The target is an acyltransferase from Rhodococcus.

Target sequence: MSALRKIREIVWREAGDRKPVVWTFLVNGVFASTAVPNRVRVQLYRLAGLDIDRTAIIRPGVFFRSENVSIGASTVIGYRVIFDTRQPLSIGKRVAVGPGVTFVDSDHEMSDPERRAGKTVSAPIHIGDGARVSTCSVVLPGVTVGEGAAVGAQSLVKYDCEPHTLYVGTPARPVRPLPV

Starting minibinder, 68 residues: SIEEAIKEQIKIIESGKLSDDDQIDAVAELLFLYMAARLTGKASPELLKKAAKTLEKNSKYILAAFND

Co-folded model of the target and the binder:
């Protein structure tokens, strides 16, 4: 068993039922700071329980709602990216996620006119190897962005993106194929 | 315990036998333990002061200036 897992287990056992508060204070308050160099930040995220490859670059200001996020080798996560997710979110290898991108994996039923935020519905998100999700785009519940797909800036990704294809817009639509 | 983990981590960091990469990892581990102990109240003030001193001596691995 790795030293990471042993230390994590000790810490969370000692935190007990305070873990949610301690976890988010550390992950979203301290480790996200510009004062922390990337190599140390990634290791601290791994200690906290996030499945992040040691070679990933996670810029300052990134927010994680939960630890159920995996990030593959050589992937770059831009400044102030928001992982507003509770279901598994998987990001592959060599992915580029631009600054200000938001992943949101839940929504609400809107059938009640007195409470438009009704029953929660959610579905996992997957970003395939080599994909690019550009600045300030939003990725919605259940979306798969295919291997090598590119999403243009400020796009609303409501539907799956085919591999090796450029998508742009609100909602994002295919524009053209990309070289394989 | 978290106190035992902190003591062991200080010993590892102060050994003088680690590569730069292993030193970075060991320092990140101590930082994680230190903050968790501060937030949970699960370590003595004396041990926390010792851990803080070790972190201060290794601050080049913890703090980014003009690069992050």

Every structure and outcome here comes from computational prediction, and none has been measured in an experiment.

## Variant 1: I2M and A28K

Making I2M and A28K in the starting design, our first baseline, greatly reduces predicted binding. In the baseline, binder I2 on helix 1 rests against target E14, while A28 on helix 2 just reaches target V40, Q43, L44 and L47. The variant cannot be placed reliably on the target, so its contacts are unknown. A long, charged lysine may suit that mostly nonpolar patch poorly, but the two substitutions cannot be judged separately.

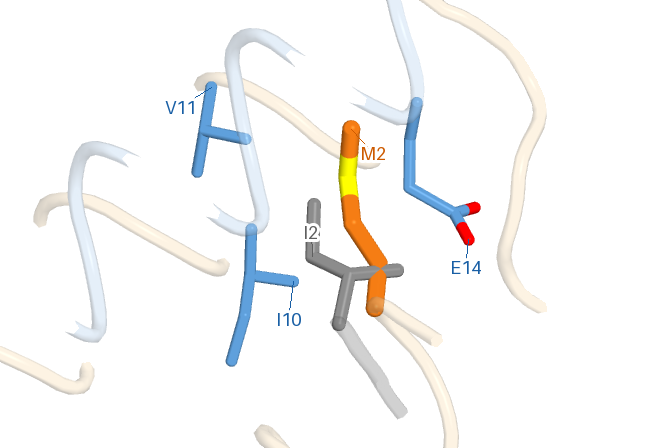
I2M near target I10, V11 and E14, with the old side chain in gray, the new one in orange and target residues in blue. Only one of the repeated predictions is pictured each time, with dashes for its possible hydrogen bonds; the text follows the consensus of the predictions, so the two can differ.

## Variant 2: V27W

With V27W alone, predicted binding is improved. The binder's valine on helix 2 has no stable contact with the target, whereas the much larger tryptophan grazes target V40. The extra reach may cover some hydrophobic surface, though so light a touch may not be the whole explanation. W27 joins the baseline.

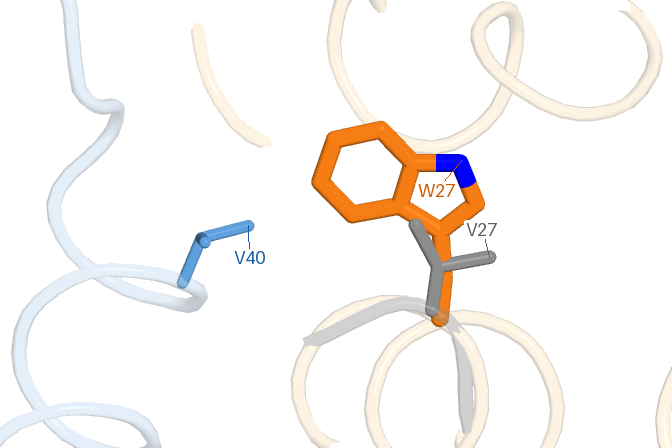
V27W beside target V40.

## Variant 3: A28K and M35F

Pairing A28K with M35F sharply reduces predicted binding. In the baseline's helix 2, A28 lies against target Q43, and M35 against target L26 and V30. Again no dependable bound arrangement emerges. Having appeared in both such variants, A28K is the leading suspect, although the rigid phenylalanine could also contribute.

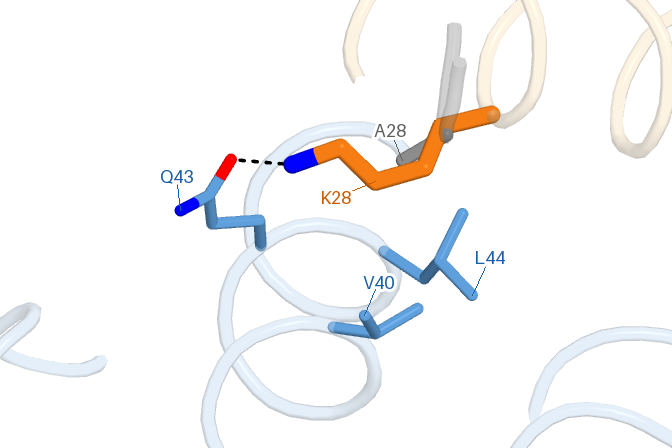
A28K with target V40, Q43 and L44.

## Variant 4: M35L and D68N

M35L and D68N together improve predicted binding, and both are carried forward. At binder position 35, leucine keeps methionine's contact with target L26 and gives up V30. Binder position 68, at the chain's end, loses a negative charge but has no lasting target contact in either form. The less flexible leucine might settle against the target more easily, but the contacts neither explain the gain nor assign it to one substitution.

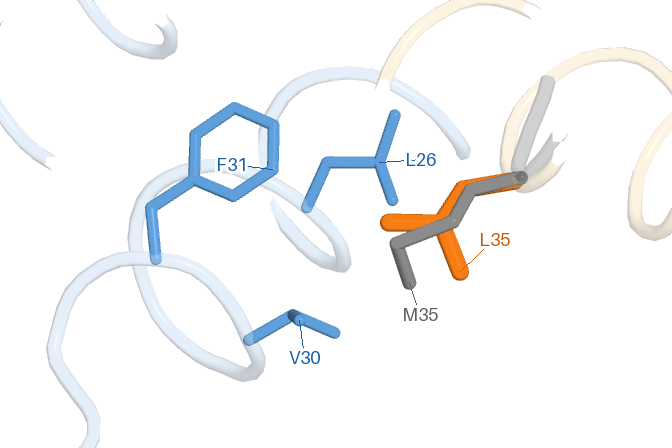
M35L near target L26, V30 and F31.

## Variant 5: I2V and L31Q

When I2V and L31Q are introduced, predicted binding is reduced. Binder V2 retains target E14, adds a backbone hydrogen bond to it and reaches target I10. On helix 2, Q31 loses the contact that leucine makes with target L44. Elsewhere, the backbone hydrogen bond to target R18 passes from binder T40 to L39, and binder K42 settles against E14. Putting a polar amide where two leucines meet plausibly costs more than the new contacts return.

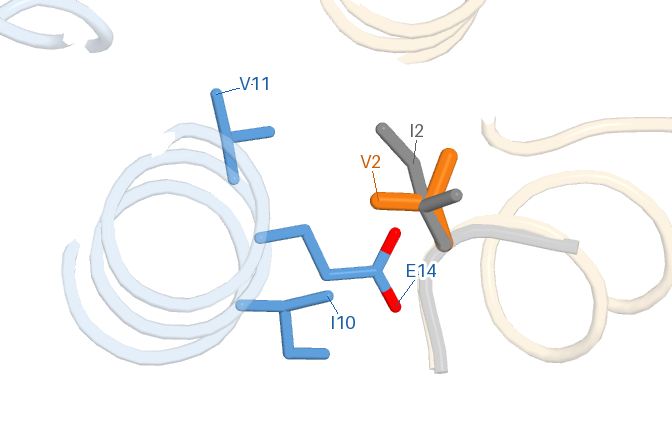
I2V with target I10, V11 and E14.

## Variant 6: I24W and D25S

I24W and D25S, early in helix 2, leave predicted binding greatly reduced. Binder I24 only brushes target R39 and V40, while W24 lies against both and against Q43. Binder D25 forms a salt bridge with target R54, which S25 trades for a hydrogen bond to Q43. A neutral serine cannot balance an arginine's charge, so the lost pairing is a likely cause, though the tryptophan's bulk may also be at fault.

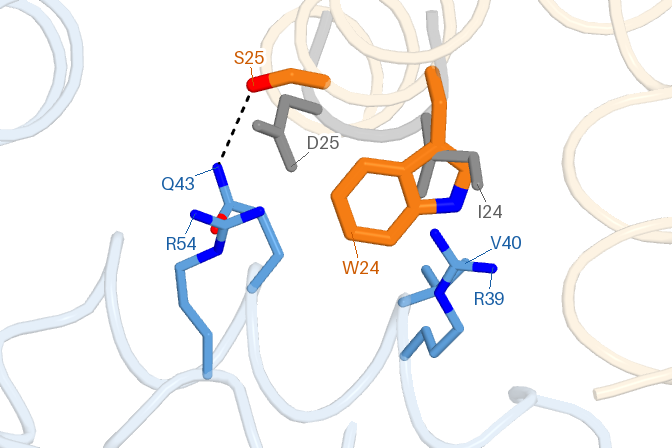
I24W and D25S among target R39, V40, Q43 and R54.

## Variant 7: K42Y and F66Y

Two loop substitutions, K42Y and F66Y, reduce predicted binding. Binder Y42 meets target E14 more fully than the lysine does, but lacks its complementary positive charge. Binder F66 skims target P37 and R39, whereas Y66 rests on P37 alone. Meanwhile, binder L39 loses target V22 and binder T40 loses target A15. One reading is that a ring at position 42 disturbs the nearby end of helix 2, but neither tyrosine is tested alone.

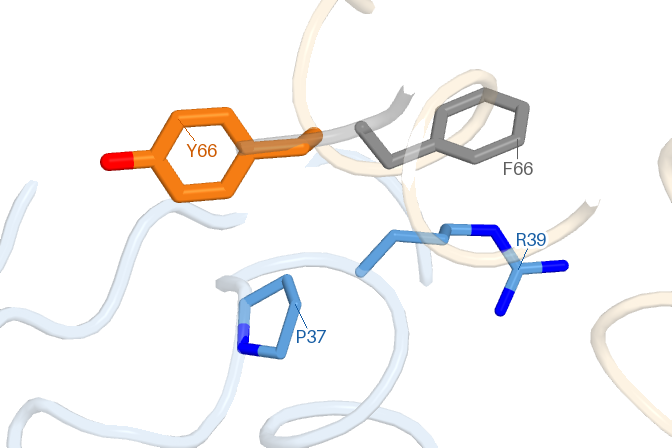
F66Y beside target P37 and R39.

## Variant 8: L39M

L39M leaves predicted binding essentially unchanged, so the baseline keeps leucine. Late in helix 2, binder L39 covers target V22, F25 and L26. Methionine holds the first two, and binder L31 also slips away from target L44. This hydrophobic patch seems to accept another nonpolar side chain of similar size. The result also suggests that losing the L44 contact does not by itself explain variant 5.

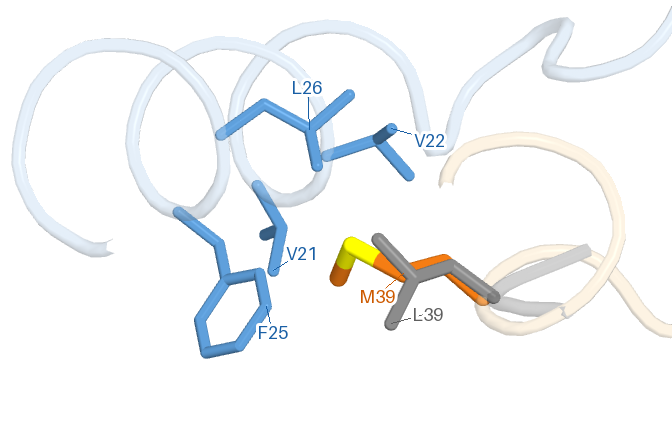
L39M with target V21, V22, F25 and L26.

## Variant 9: F32Y

With the single substitution F32Y, predicted binding is greatly reduced. Binder F32, midway along helix 2, sits among target I7, V11, W12, F31, L47 and A48. Tyrosine keeps all of these except W12. It differs by only a hydroxyl, which probably crowds this hydrophobic pocket or is buried without a hydrogen-bond partner. Nearly identical contacts can therefore conceal a large chemical penalty.

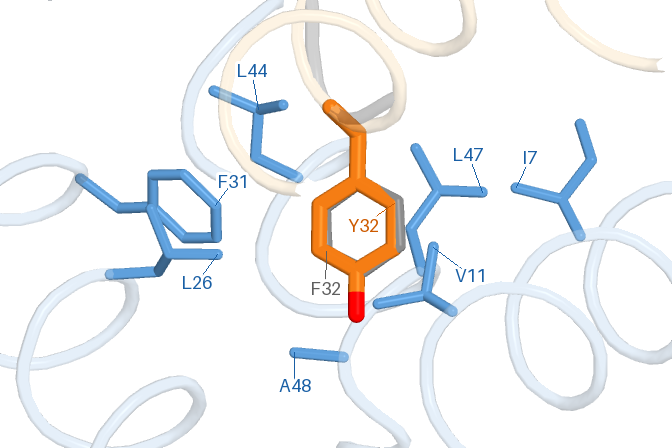
F32Y amid target I7, V11, L26, F31, L44, L47 and A48.

## Variant 10: F32A and L63I

Combining F32A with L63I reduces predicted binding severely. The baseline has F32 in the target's pocket and L63, on helix 3, against target P37, but the variant yields no trustworthy complex to compare. Alanine's methyl group cannot fill the space of a phenyl ring. Given the sensitivity of position 32, an emptied pocket is the likelier cause, although L63I may add to it.

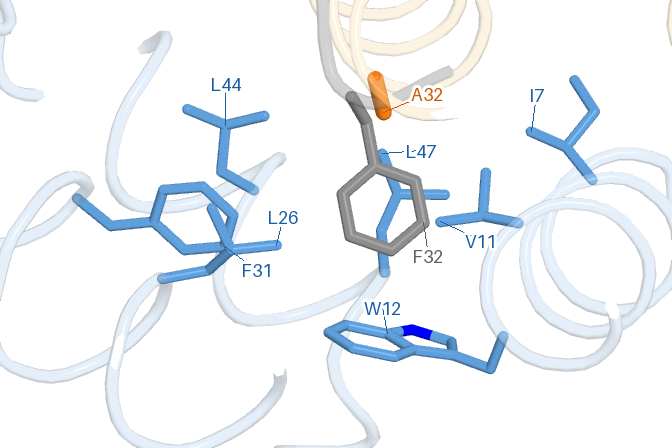
F32A with target I7, V11, W12, L26, F31, L44 and L47.

## Variant 11: E4D, D20P and A36V

After E4D, D20P and A36V, predicted binding is about the same, and the baseline stands. Binder positions 4 and 20, on helices 1 and 2, make no persistent target contact before or after. Binder V36 touches target V11 just as alanine does, so its extra carbons find no new partner. Binder L39 loses target V22 without evident cost, which cautions against blaming that loss alone in variant 7.

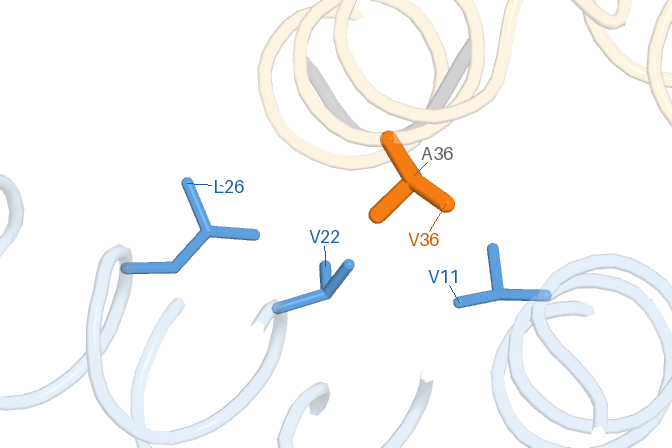
A36V near target V11, V22 and L26.

## Variant 12: A5L, A36V and A65N

A5L, A36V and A65N improve predicted binding, and all three enter the baseline. On helix 1, binder A5 scarcely reaches target I10, while the longer leucine packs against it. Binder V36 stays on target V11, and position 65 on helix 3 has no steady partner either way. Binder F32 and L33 both lose target I7. Since A36V brings no gain in the previous combination, the new hydrophobic contact at position 5 is an attractive explanation, but it is not isolated.

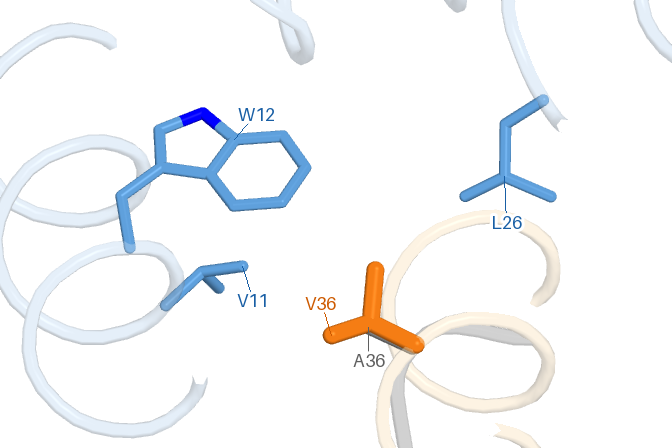
A36V near target V11, W12 and L26.

## Variant 13: E4D and T54S

With E4D and T54S, predicted binding is effectively unchanged, and neither is kept. Each removes one carbon while preserving charge or polarity, on binder helices 1 and 3 respectively. Neither position engages the target consistently before or after, which fits the neutral result.

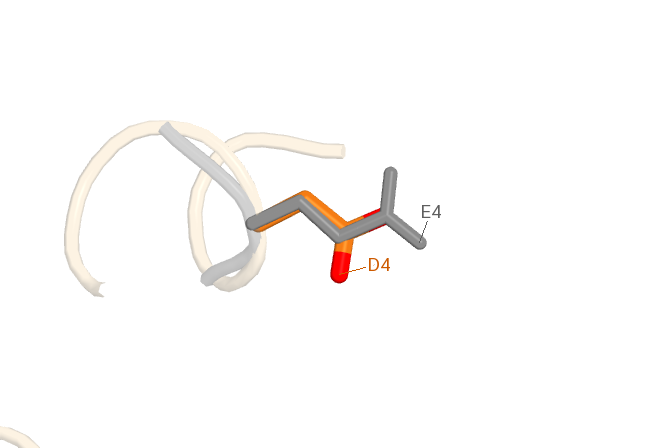
E4D, with no target residue near enough to be drawn.

## Variant 14: L5F, A28L and L63I

Together, L5F, A28L and L63I reduce predicted binding. Binder F5 extends from target I10 to K6 and I7, L28 adds target V40 to Q43 and L44, and I63 leaves target P37. Binder F32 and L33 regain target I7 and binder F66 gains target V40, but binder I24 loses target R39 and W27 loses V40. A larger residue at position 28 may displace its neighbours, consistent with both A28K variants, though the other substitutions could share the blame.

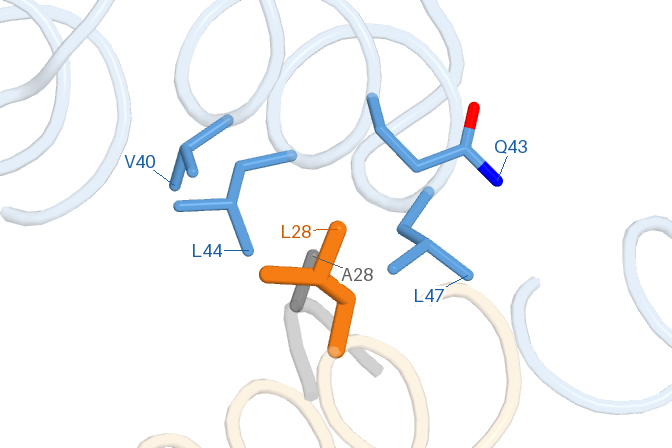
A28L facing target V40, Q43, L44 and L47.

## Variant 15: I2W and L35A

For I2W with L35A, predicted binding is strongly reduced. Binder W2 still meets target V11 and E14, but lacks the backbone hydrogen bond to E14 that I2 makes in the current baseline. Binder A35 still touches target L26, and F32 regains target I7. The missing hydrogen bond and alanine's smaller nonpolar surface may both matter, yet these modest contact changes do not fully explain so large a drop.

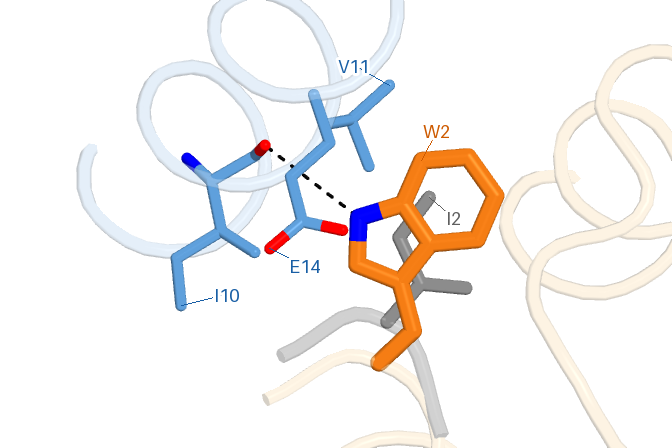
I2W beside target I10, V11 and E14.

## Variant 16: D20P and I24A

D20P and I24A leave predicted binding much as it is, and neither is adopted. Binder position 20 remains without a regular target partner. Binder I24 lies against target R39 and V40, whereas alanine only grazes R39. Binder D21 now contacts that arginine and may compensate, so bulk at position 24 appears dispensable here.

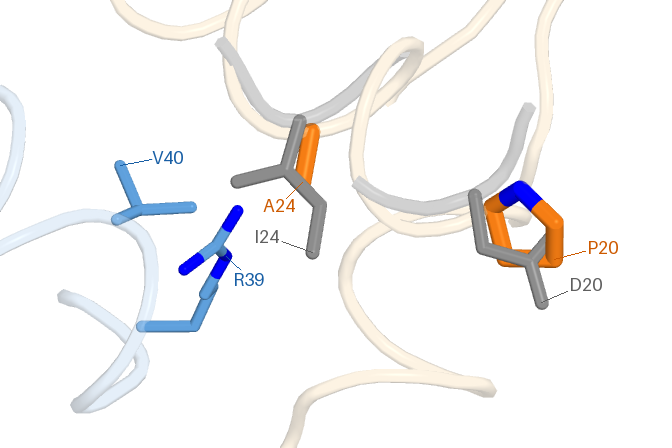
I24A and D20P with target R39 and V40.

## Variant 17: D20P, T54S and L63A

With D20P, T54S and L63A, predicted binding is roughly unchanged, and the baseline is retained. Binder positions 20 and 54 again make no sustained target contact. Shortening binder L63 removes its contact with target P37, but binder F66 takes up a place against that proline, which may offset the loss.

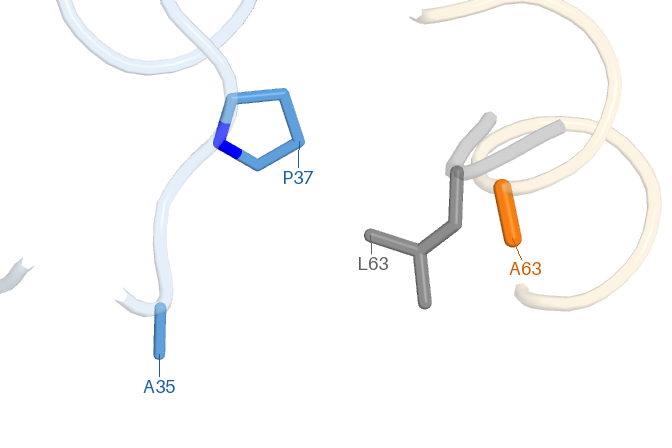
L63A near target A35 and P37.

## The resulting design

Variant 12 is the best overall. It carries A5L, V27W, M35L, A36V, A65N and D68N, and its predicted binding is greatly improved over the start, with a confidently modelled interface.

Final sequence: SIEELIKEQIKIIESGKLSDDDQIDAWAELLFLYLVARLTGKASPELLKKAAKTLEKNSKYILANFNN

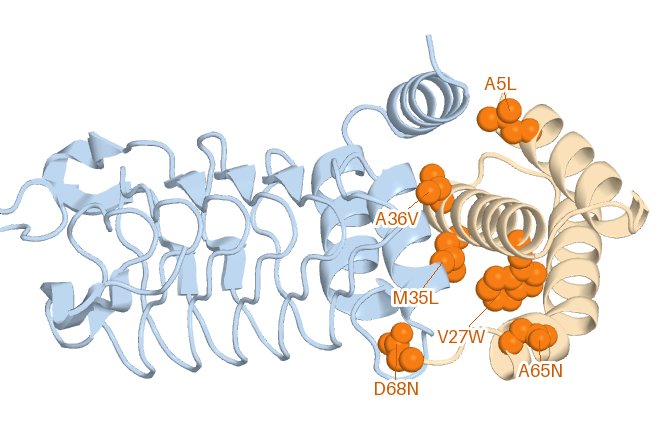
The whole final complex, with the target in pale blue, the binder in pale orange and side chains that differ from the start as orange spheres.

## What the target wants

The predictions favor a hydrophobic face on binder helix 2, centred on phenylalanine at position 32 in the pocket formed by target V11, W12, F31, L47 and A48. Around it, they favor leucines at binder positions 31 and 35 against target L44 and L26, alanine or valine at 36, and leucine or methionine at 39. Earlier in the helix, the preferred pattern is tryptophan at 27 reaching target V40, a small residue at 28, and aspartate at 25 opposite target R39 and R54. On helix 1, the aliphatic I2 and L5 extend the interface over target I10, V11 and E14.

The clearest thing to avoid is a hydroxyl on the ring at binder position 32. Combined substitutions also argue, less directly, against alanine at 32 or 35, bulk or charge at 28, a polar residue at 31, loss of the charge at 25, tryptophan at 2 or 24, and the tyrosine pair at 42 and 66. Binder positions 4, 20 and 54 tolerate the substitutions tried, and 24 and 63 accept alanine, perhaps because neighbouring side chains take over their contacts.